User: Which surface of the target, enterobactin synthase component D from a Deltaproteobacteria bacterium, does this 63-residue minibinder cover?

Target: MAGLGLKKEIKGVGIDLESFSRSVDFKIRRHVCVDSELEWLESLPTKQANRALRIIFSAKESIFKCIYPGTKTYLTFKDAAVSVNETEKNFKFIIFKSFPGIIQQGFPHGGRYSEMDKMLLTSVYI

Starting binder: MYFSLSGDIQRVEESPNAITVYVRVDDKLVEIIARFEGDEIIFTFRDVDNPDKEGEIRLRRLR

Computed backbone of the complex, before any changes:
Amino acid sequence: MAGLGLKKEIKGVGIDLESFSRSVDFKIRRHVCVDSELEWLESLPTKQANRALRIIFSAKESIFKCIYPGTKTYLTFKDAAVSVNETEKNFKFIIFKSFPGIIQQGFPHGGRYSEMDKMLLTSVYI
Amino acid sequence: MYFSLSGDIQRVEESPNAITVYVRVDDKLVEIIARFEGDEIIFTFRDVDNPDKEGEIRLRRLR
Repeated sequence: MAGLGLKKEIKGVGIDLESFSRSVDFKIRRHVCVDSELEWLESLPTKQANRALRIIFSAKESIFKCIYPGTKTYLTFKDAAVSVNETEKNFKFIIFKSFPGIIQQGFPHGGRYSEMDKMLLTSVYI
Repeated sequence: MYFSLSGDIQRVEESPNAITVYVRVDDKLVEIIARFEGDEIIFTFRDVDNPDKEGEIRLRRLR
């Protein structure tokens, strides 16, 4: 595969960049989302649901990148639940596992996102 | 402090108060700048071929 990623890490910060220019296969929601997220997606019109799925996906990538340096553990998408606030362009999340000194299961945290010209940046800073 | 990012990274530039990363997404080259200002990190991002539009996130440590 092309392009080795940068191995420079900032503790307590994760970001993720996605493009909305291509449609996402909505089937991936079954692998990415927990039940509360699926219920939210089902409440949305098709265009908004596809966009929302991309936001959830990117938010989870940012969460995992944020905590990986301290946990040395790759989480699955099912290990987090994300709640998006589209008006404020932020999200809240919990993790279903505890890592002492880093993050406690069930404790609410937050992140932010920004959209620009069919691109999405999500970020987490704990 | 370490910055955690993965993807099709083309270039990284680092200065005392900022890290600039160039990432290819689809057919676009995206510039992401992280600026460190006290307790805040300010991210901006833009398509280098359409620089008049810029997205921004301001983060404060949420401990």

Advisor: Mostly a face of beta strands, including target I15, L17 and the stretch from R112 to Y125, plus nearby loops and a helix bearing K65. All structures and binding changes here are computed, and none is confirmed by measurement. Mutated positions are the binder's, the residues they touch are the target's, and the parent is the best design so far.

User: Take R to M at position 58 and L to F at position 59, in the binder's last strand. The arginine grazes R112; the leucine rests against R112, S123 and Y125. Is that bad news for binding?

Advisor: No, the prediction is neutral, so the parent stays. Binder M58 makes a backbone hydrogen bond to R112, and F59 keeps the leucine's partners.

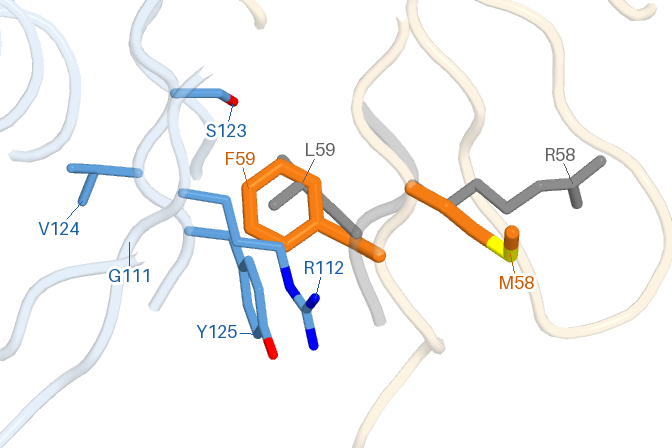
Binder M58 and F59 near target R112, S123 and Y125, with old side chains gray, new ones orange and target residues blue. Dashes in these pictures mark polar contacts in a single prediction; a bond that most other predictions lack is treated as absent in the text.

User: Does D to K at position 47 hurt? This strand aspartate sits near D117, also negative.

Advisor: No, it is predicted to help, and this mutant becomes the parent. The lysine forms a salt bridge with D117, hydrogen-bonds to its backbone and lies against M116 and M119. Turning repulsion into attraction probably explains the gain.

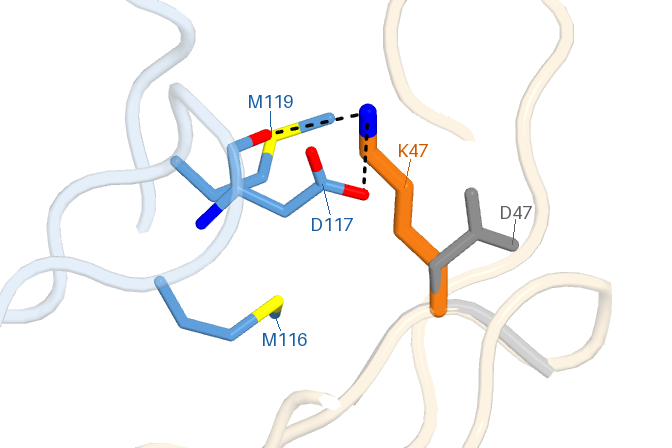
D to K at position 47, beside target M116, D117 and M119.

User: Would binding be better or worse after Y to E at position 2 and K to F at position 47? The first-strand tyrosine leans on P69, and the lysine pairs with D117.

Advisor: Worse, in the model. Binder E2 only brushes P69 and a few other residues. F47 keeps the lysine's packing but cannot supply its charge or hydrogen bond. Either loss could be responsible.

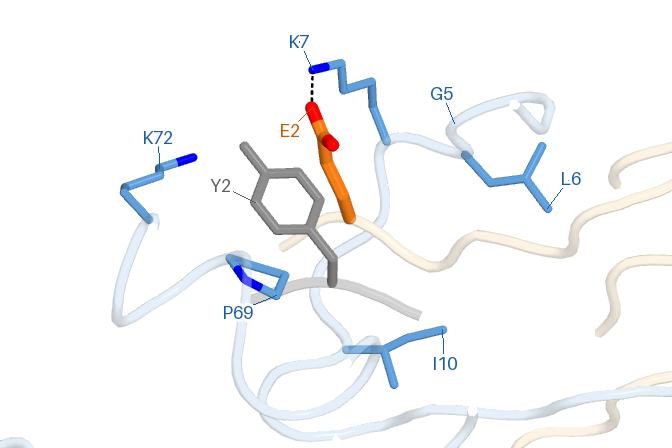
Y to E at position 2, near target L6, K7 and P69.

User: Is binding gained or reduced with E to Y at position 56 and L to Q at position 59? The glutamate has a backbone hydrogen bond to S114; the leucine touches R112, S123 and Y125.

Advisor: Gained, by prediction, and both mutations carry forward. Binder Y56 keeps the backbone bond, while Q59 hydrogen-bonds to S123 and still meets Y125. An amide plausibly suits the serine's hydroxyl, though this pair cannot assign credit.

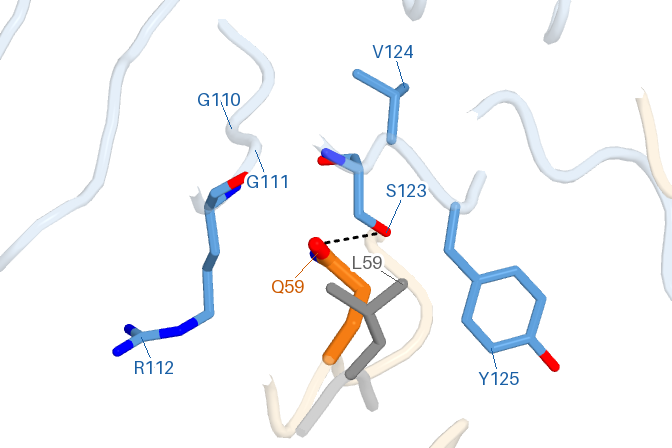
L to Q at position 59, among target R112, S123 and Y125.

User: Are G to V at position 7 and L to R at position 62 bad news? Both are in loops. The glycine skims A2; the leucine contacts G110 and shares a backbone hydrogen bond with Y125.

Advisor: Yes, predicted binding suffers badly. No reliable bound arrangement emerges, so contacts cannot tell us which mutation is responsible.

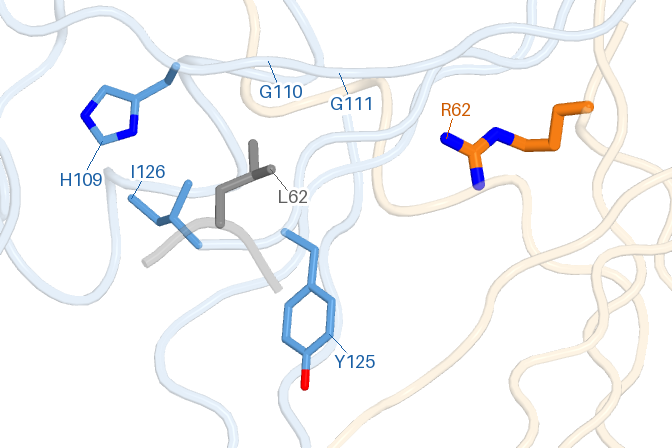
L to R at position 62, laid onto the parent's pose near target G110 and Y125.

User: Do S to Y at position 6 and P to F at position 16 hurt? The loop serine hydrogen-bonds to K65, and the loop proline has a backbone hydrogen bond with K8.

Advisor: Yes, they are expected to hurt. Binder Y6 finds no lasting partner and F16 just grazes K8. Losing those bonds may cost more than the rings return.

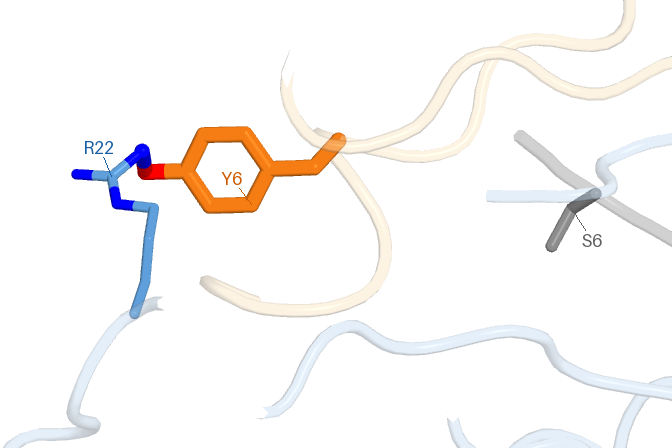
S to Y at position 6, with the parent laid onto the new pose and target R22 drawn.

User: Better or worse after I to W at position 32 and F to I at position 45? On neighboring strands, the isoleucine covers I15 and L17, and the phenylalanine touches L17, S114 through M116, M119 and L121.

Advisor: Much worse, as modelled, with no convincing placement of the binder. Tryptophan may crowd this hydrophobic patch, isoleucine may underfill it, or both.

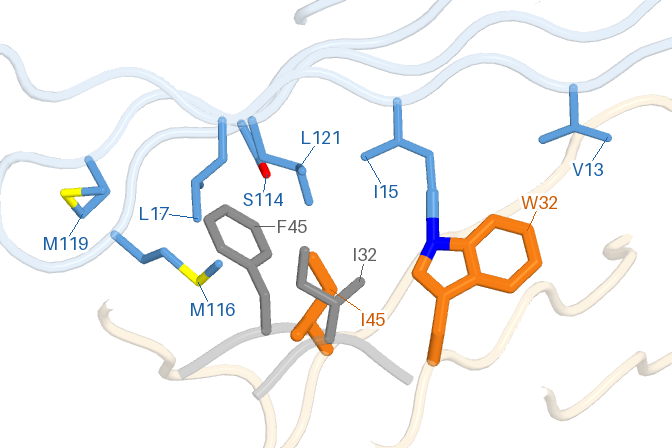
Binder W32 and I45, with target I15, L17, M116 and L121.

User: Is binding gained or reduced with Q to E at position 59, where glutamine bonds to S123 and touches Y125?

Advisor: Reduced, by prediction. Glutamate keeps both contacts and adds a salt bridge to R112, but binder L62 loses its backbone bond with Y125. Perhaps shielding a charge from water costs more than the bridge repays.

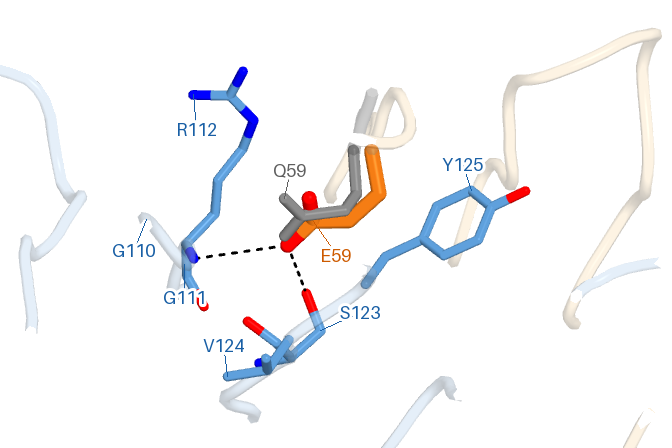
Q to E at position 59, beside target R112, S123 and Y125.

User: Is G to L at position 55 bad news? This strand glycine hardly reaches S114 and M116.

Advisor: Yes, computed binding falls sharply. Leucine presses against both, while binder I32 loses L17 and binder F43 loses L121. The added bulk probably pushes the surfaces out of fit.

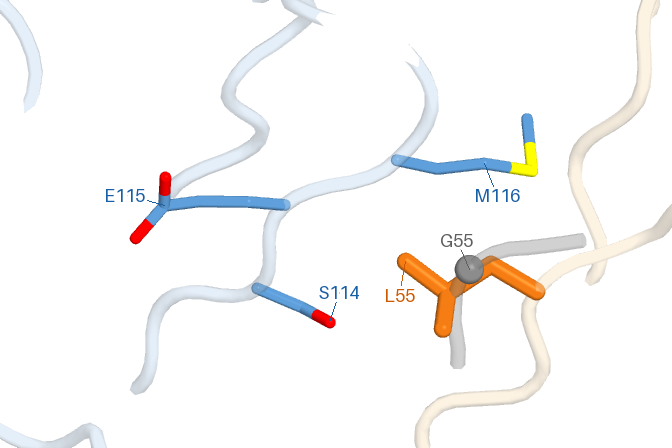
G to L at position 55, facing target S114, E115 and M116.

User: Does Q to R at position 59 hurt, replacing the glutamine against S123 and Y125?

Advisor: Yes, severely in the prediction, which gives no dependable complex. A long, positive side chain may be unwelcome beside R112.

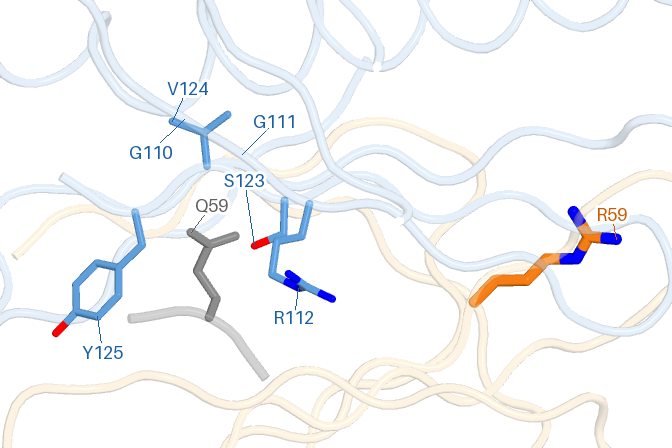
Q to R at position 59, laid onto the parent's pose near target R112 and S123.

User: Better or worse after restoring K to D at position 47 and Q to L at position 59? The lysine pairs with D117, and the glutamine with S123.

Advisor: Far worse, the model says. Aspartate again faces D117's negative charge, and binder N50 loses its bond to that residue. Leucine packs against R112, S123 and Y125 without hydrogen bonding. Both reversals may contribute.

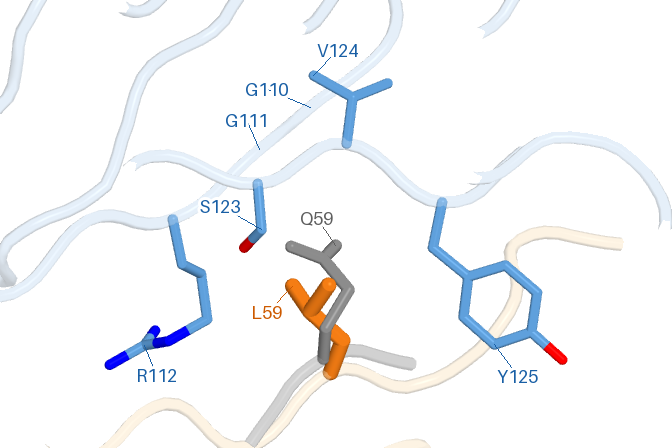
Q to L at position 59, near target R112, S123 and Y125.

User: Is binding gained or reduced with L to I at position 5, a loop residue resting on I15?

Advisor: Neither; predicted binding is about level, and the parent stays. Isoleucine also rests on I15, which seems to accept either hydrophobic shape.

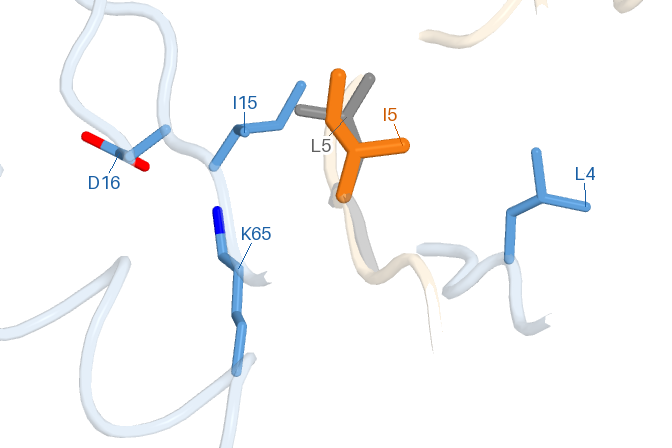
L to I at position 5, beside target I15 and K65.

User: Are F to Q at position 43 and F to Y at position 45 bad news? On one strand, the first ring covers I15, L121 and S123, and the second the patch around L17, M116 and M119.

Advisor: Yes, very bad for predicted binding, with no trustworthy docking. Both put polar groups on a largely oily surface, a likely penalty, but their shares are unknown.

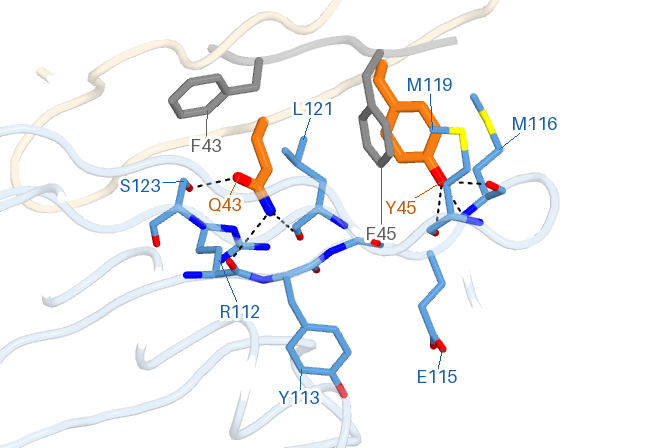
Binder Q43 and Y45, with target M116, M119, L121 and S123.

User: Does E to Q at position 14 hurt? This strand glutamate has no persistent target contact.

Advisor: No, modelled binding is essentially unchanged, and the parent remains. Glutamine merely brushes G5 and L6, so charge here probably matters little.

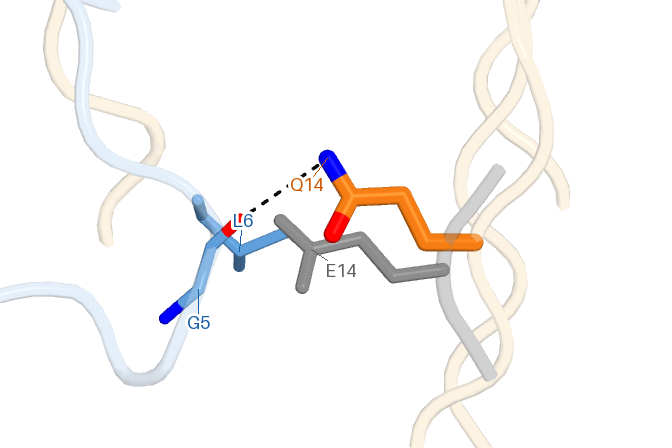
E to Q at position 14, near target G5 and L6.

User: Better or worse after F to K at position 36 and R to P at position 61? The strand phenylalanine touches I10; the loop arginine lies along K11, Y125 and I126.

Advisor: Worse, by prediction. Binder K36 has no regular partner, and P61 scarcely reaches Y125. Packing is lost at both positions, so either could explain it.

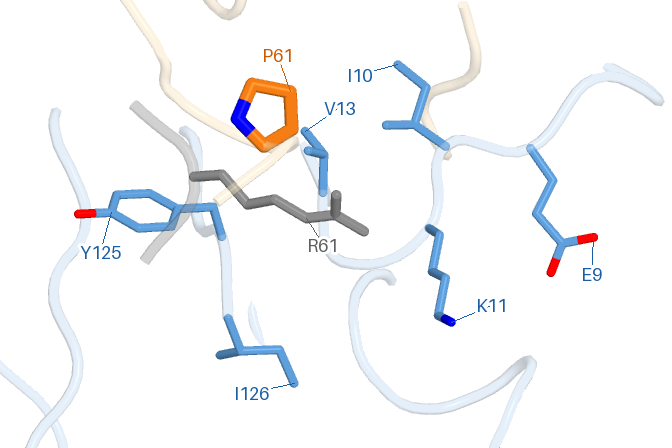
R to P at position 61, near target K11, Y125 and I126.

User: Is binding gained or reduced with Q to F at position 59, replacing the glutamine bonded to S123?

Advisor: Greatly reduced, as computed. The ring contacts G111, R112 and S123 through Y125, but cannot make that hydrogen bond, and binder L62 loses its backbone bond with Y125. Phenylalanine earlier roughly matched leucine, alongside another mutation, so glutamine's polarity may be what both lack.

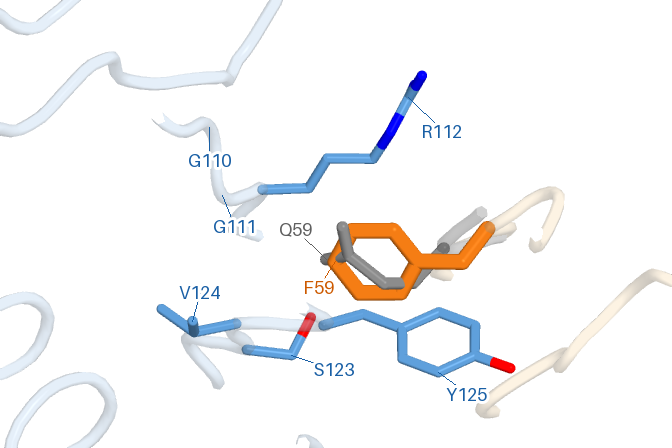
Q to F at position 59, among target R112, S123 and Y125.

User: Is F to L at position 45 bad news? The ring spans L17, S114 through M116, M119 and L121.

Advisor: Yes, predicted binding drops steeply, and no credible complex appears. Leucine is hydrophobic too, so this patch probably needs the ring's size and flat shape.

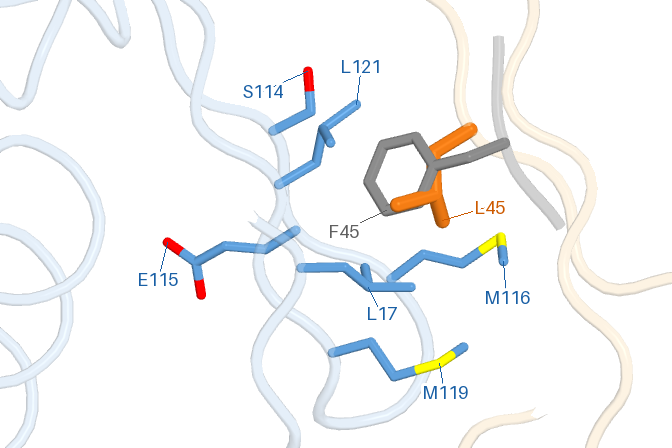
F to L at position 45, with target L17, M116, M119 and L121.

User: Do V to L at position 25 and L to N at position 62 hurt? The strand valine touches L17, S19 and M119; the leucine contacts G110 and bonds to Y125 through its backbone.

Advisor: No, they are predicted to help, making this mutant the parent. Binder L25 keeps the valine's partners. N62 retains the backbone bond, reaches H109 and I126, and adds hydrogen bonds to the backbones of G110 and Y125. A short amide seems suited to those backbone groups, though neither mutation is tested alone.

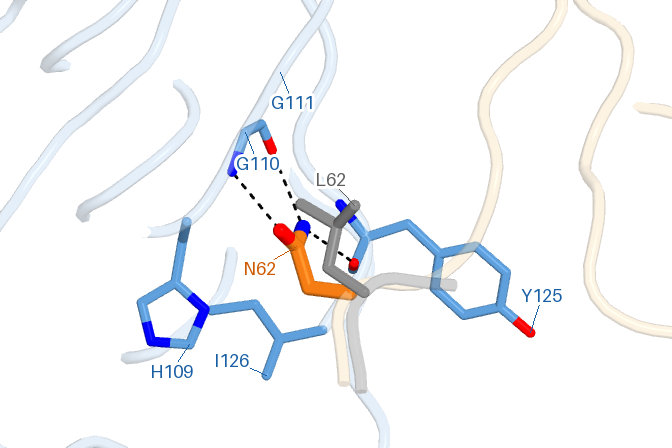
L to N at position 62, beside target H109, G110, Y125 and I126.

User: Which design is best overall?

Advisor: That mutant, carrying binder L25, K47, Y56, Q59 and N62. It is predicted to bind far better than the start, with a confidently modelled interface.

Final binder: MYFSLSGDIQRVEESPNAITVYVRLDDKLVEIIARFEGDEIIFTFRKVDNPDKEGYIRQRRNR

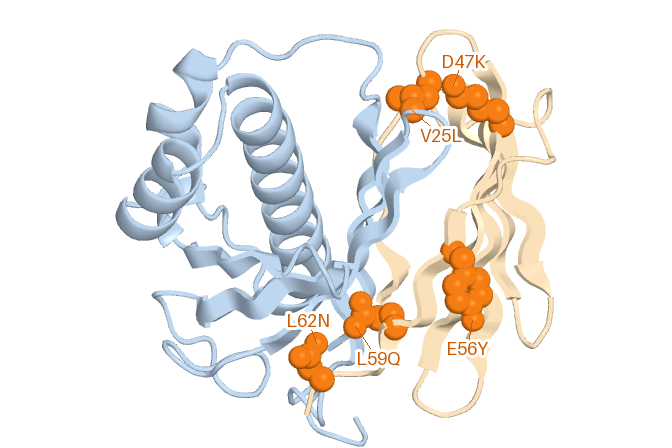
The whole final complex, target pale blue and binder pale orange, with side chains that differ from the start as orange spheres.

User: What does this target want from a binder?

Advisor: The predictions favor a hydrophobic center with well-matched polar edges. Binder L25, V30, I32, F43 and F45 cover target I15, L17, M119 and L121, with the clearest evidence for phenylalanine at 45. Binder Y2 and S4 pair through their backbones with the target strand around V13.

At the edges, they favor lysine at binder position 47 beside target D117, glycine at 55, and neutral glutamine at 59 to bond with target S123. Asparagine at 62 suits the nearby target backbone, though its evidence is shared with L25. Positions 5 and 14 tolerate the conservative swaps tried.

They argue against a negative charge facing target D117, bulk at binder position 55, a smaller side chain at 45, and a charge or an aromatic ring replacing glutamine at 59.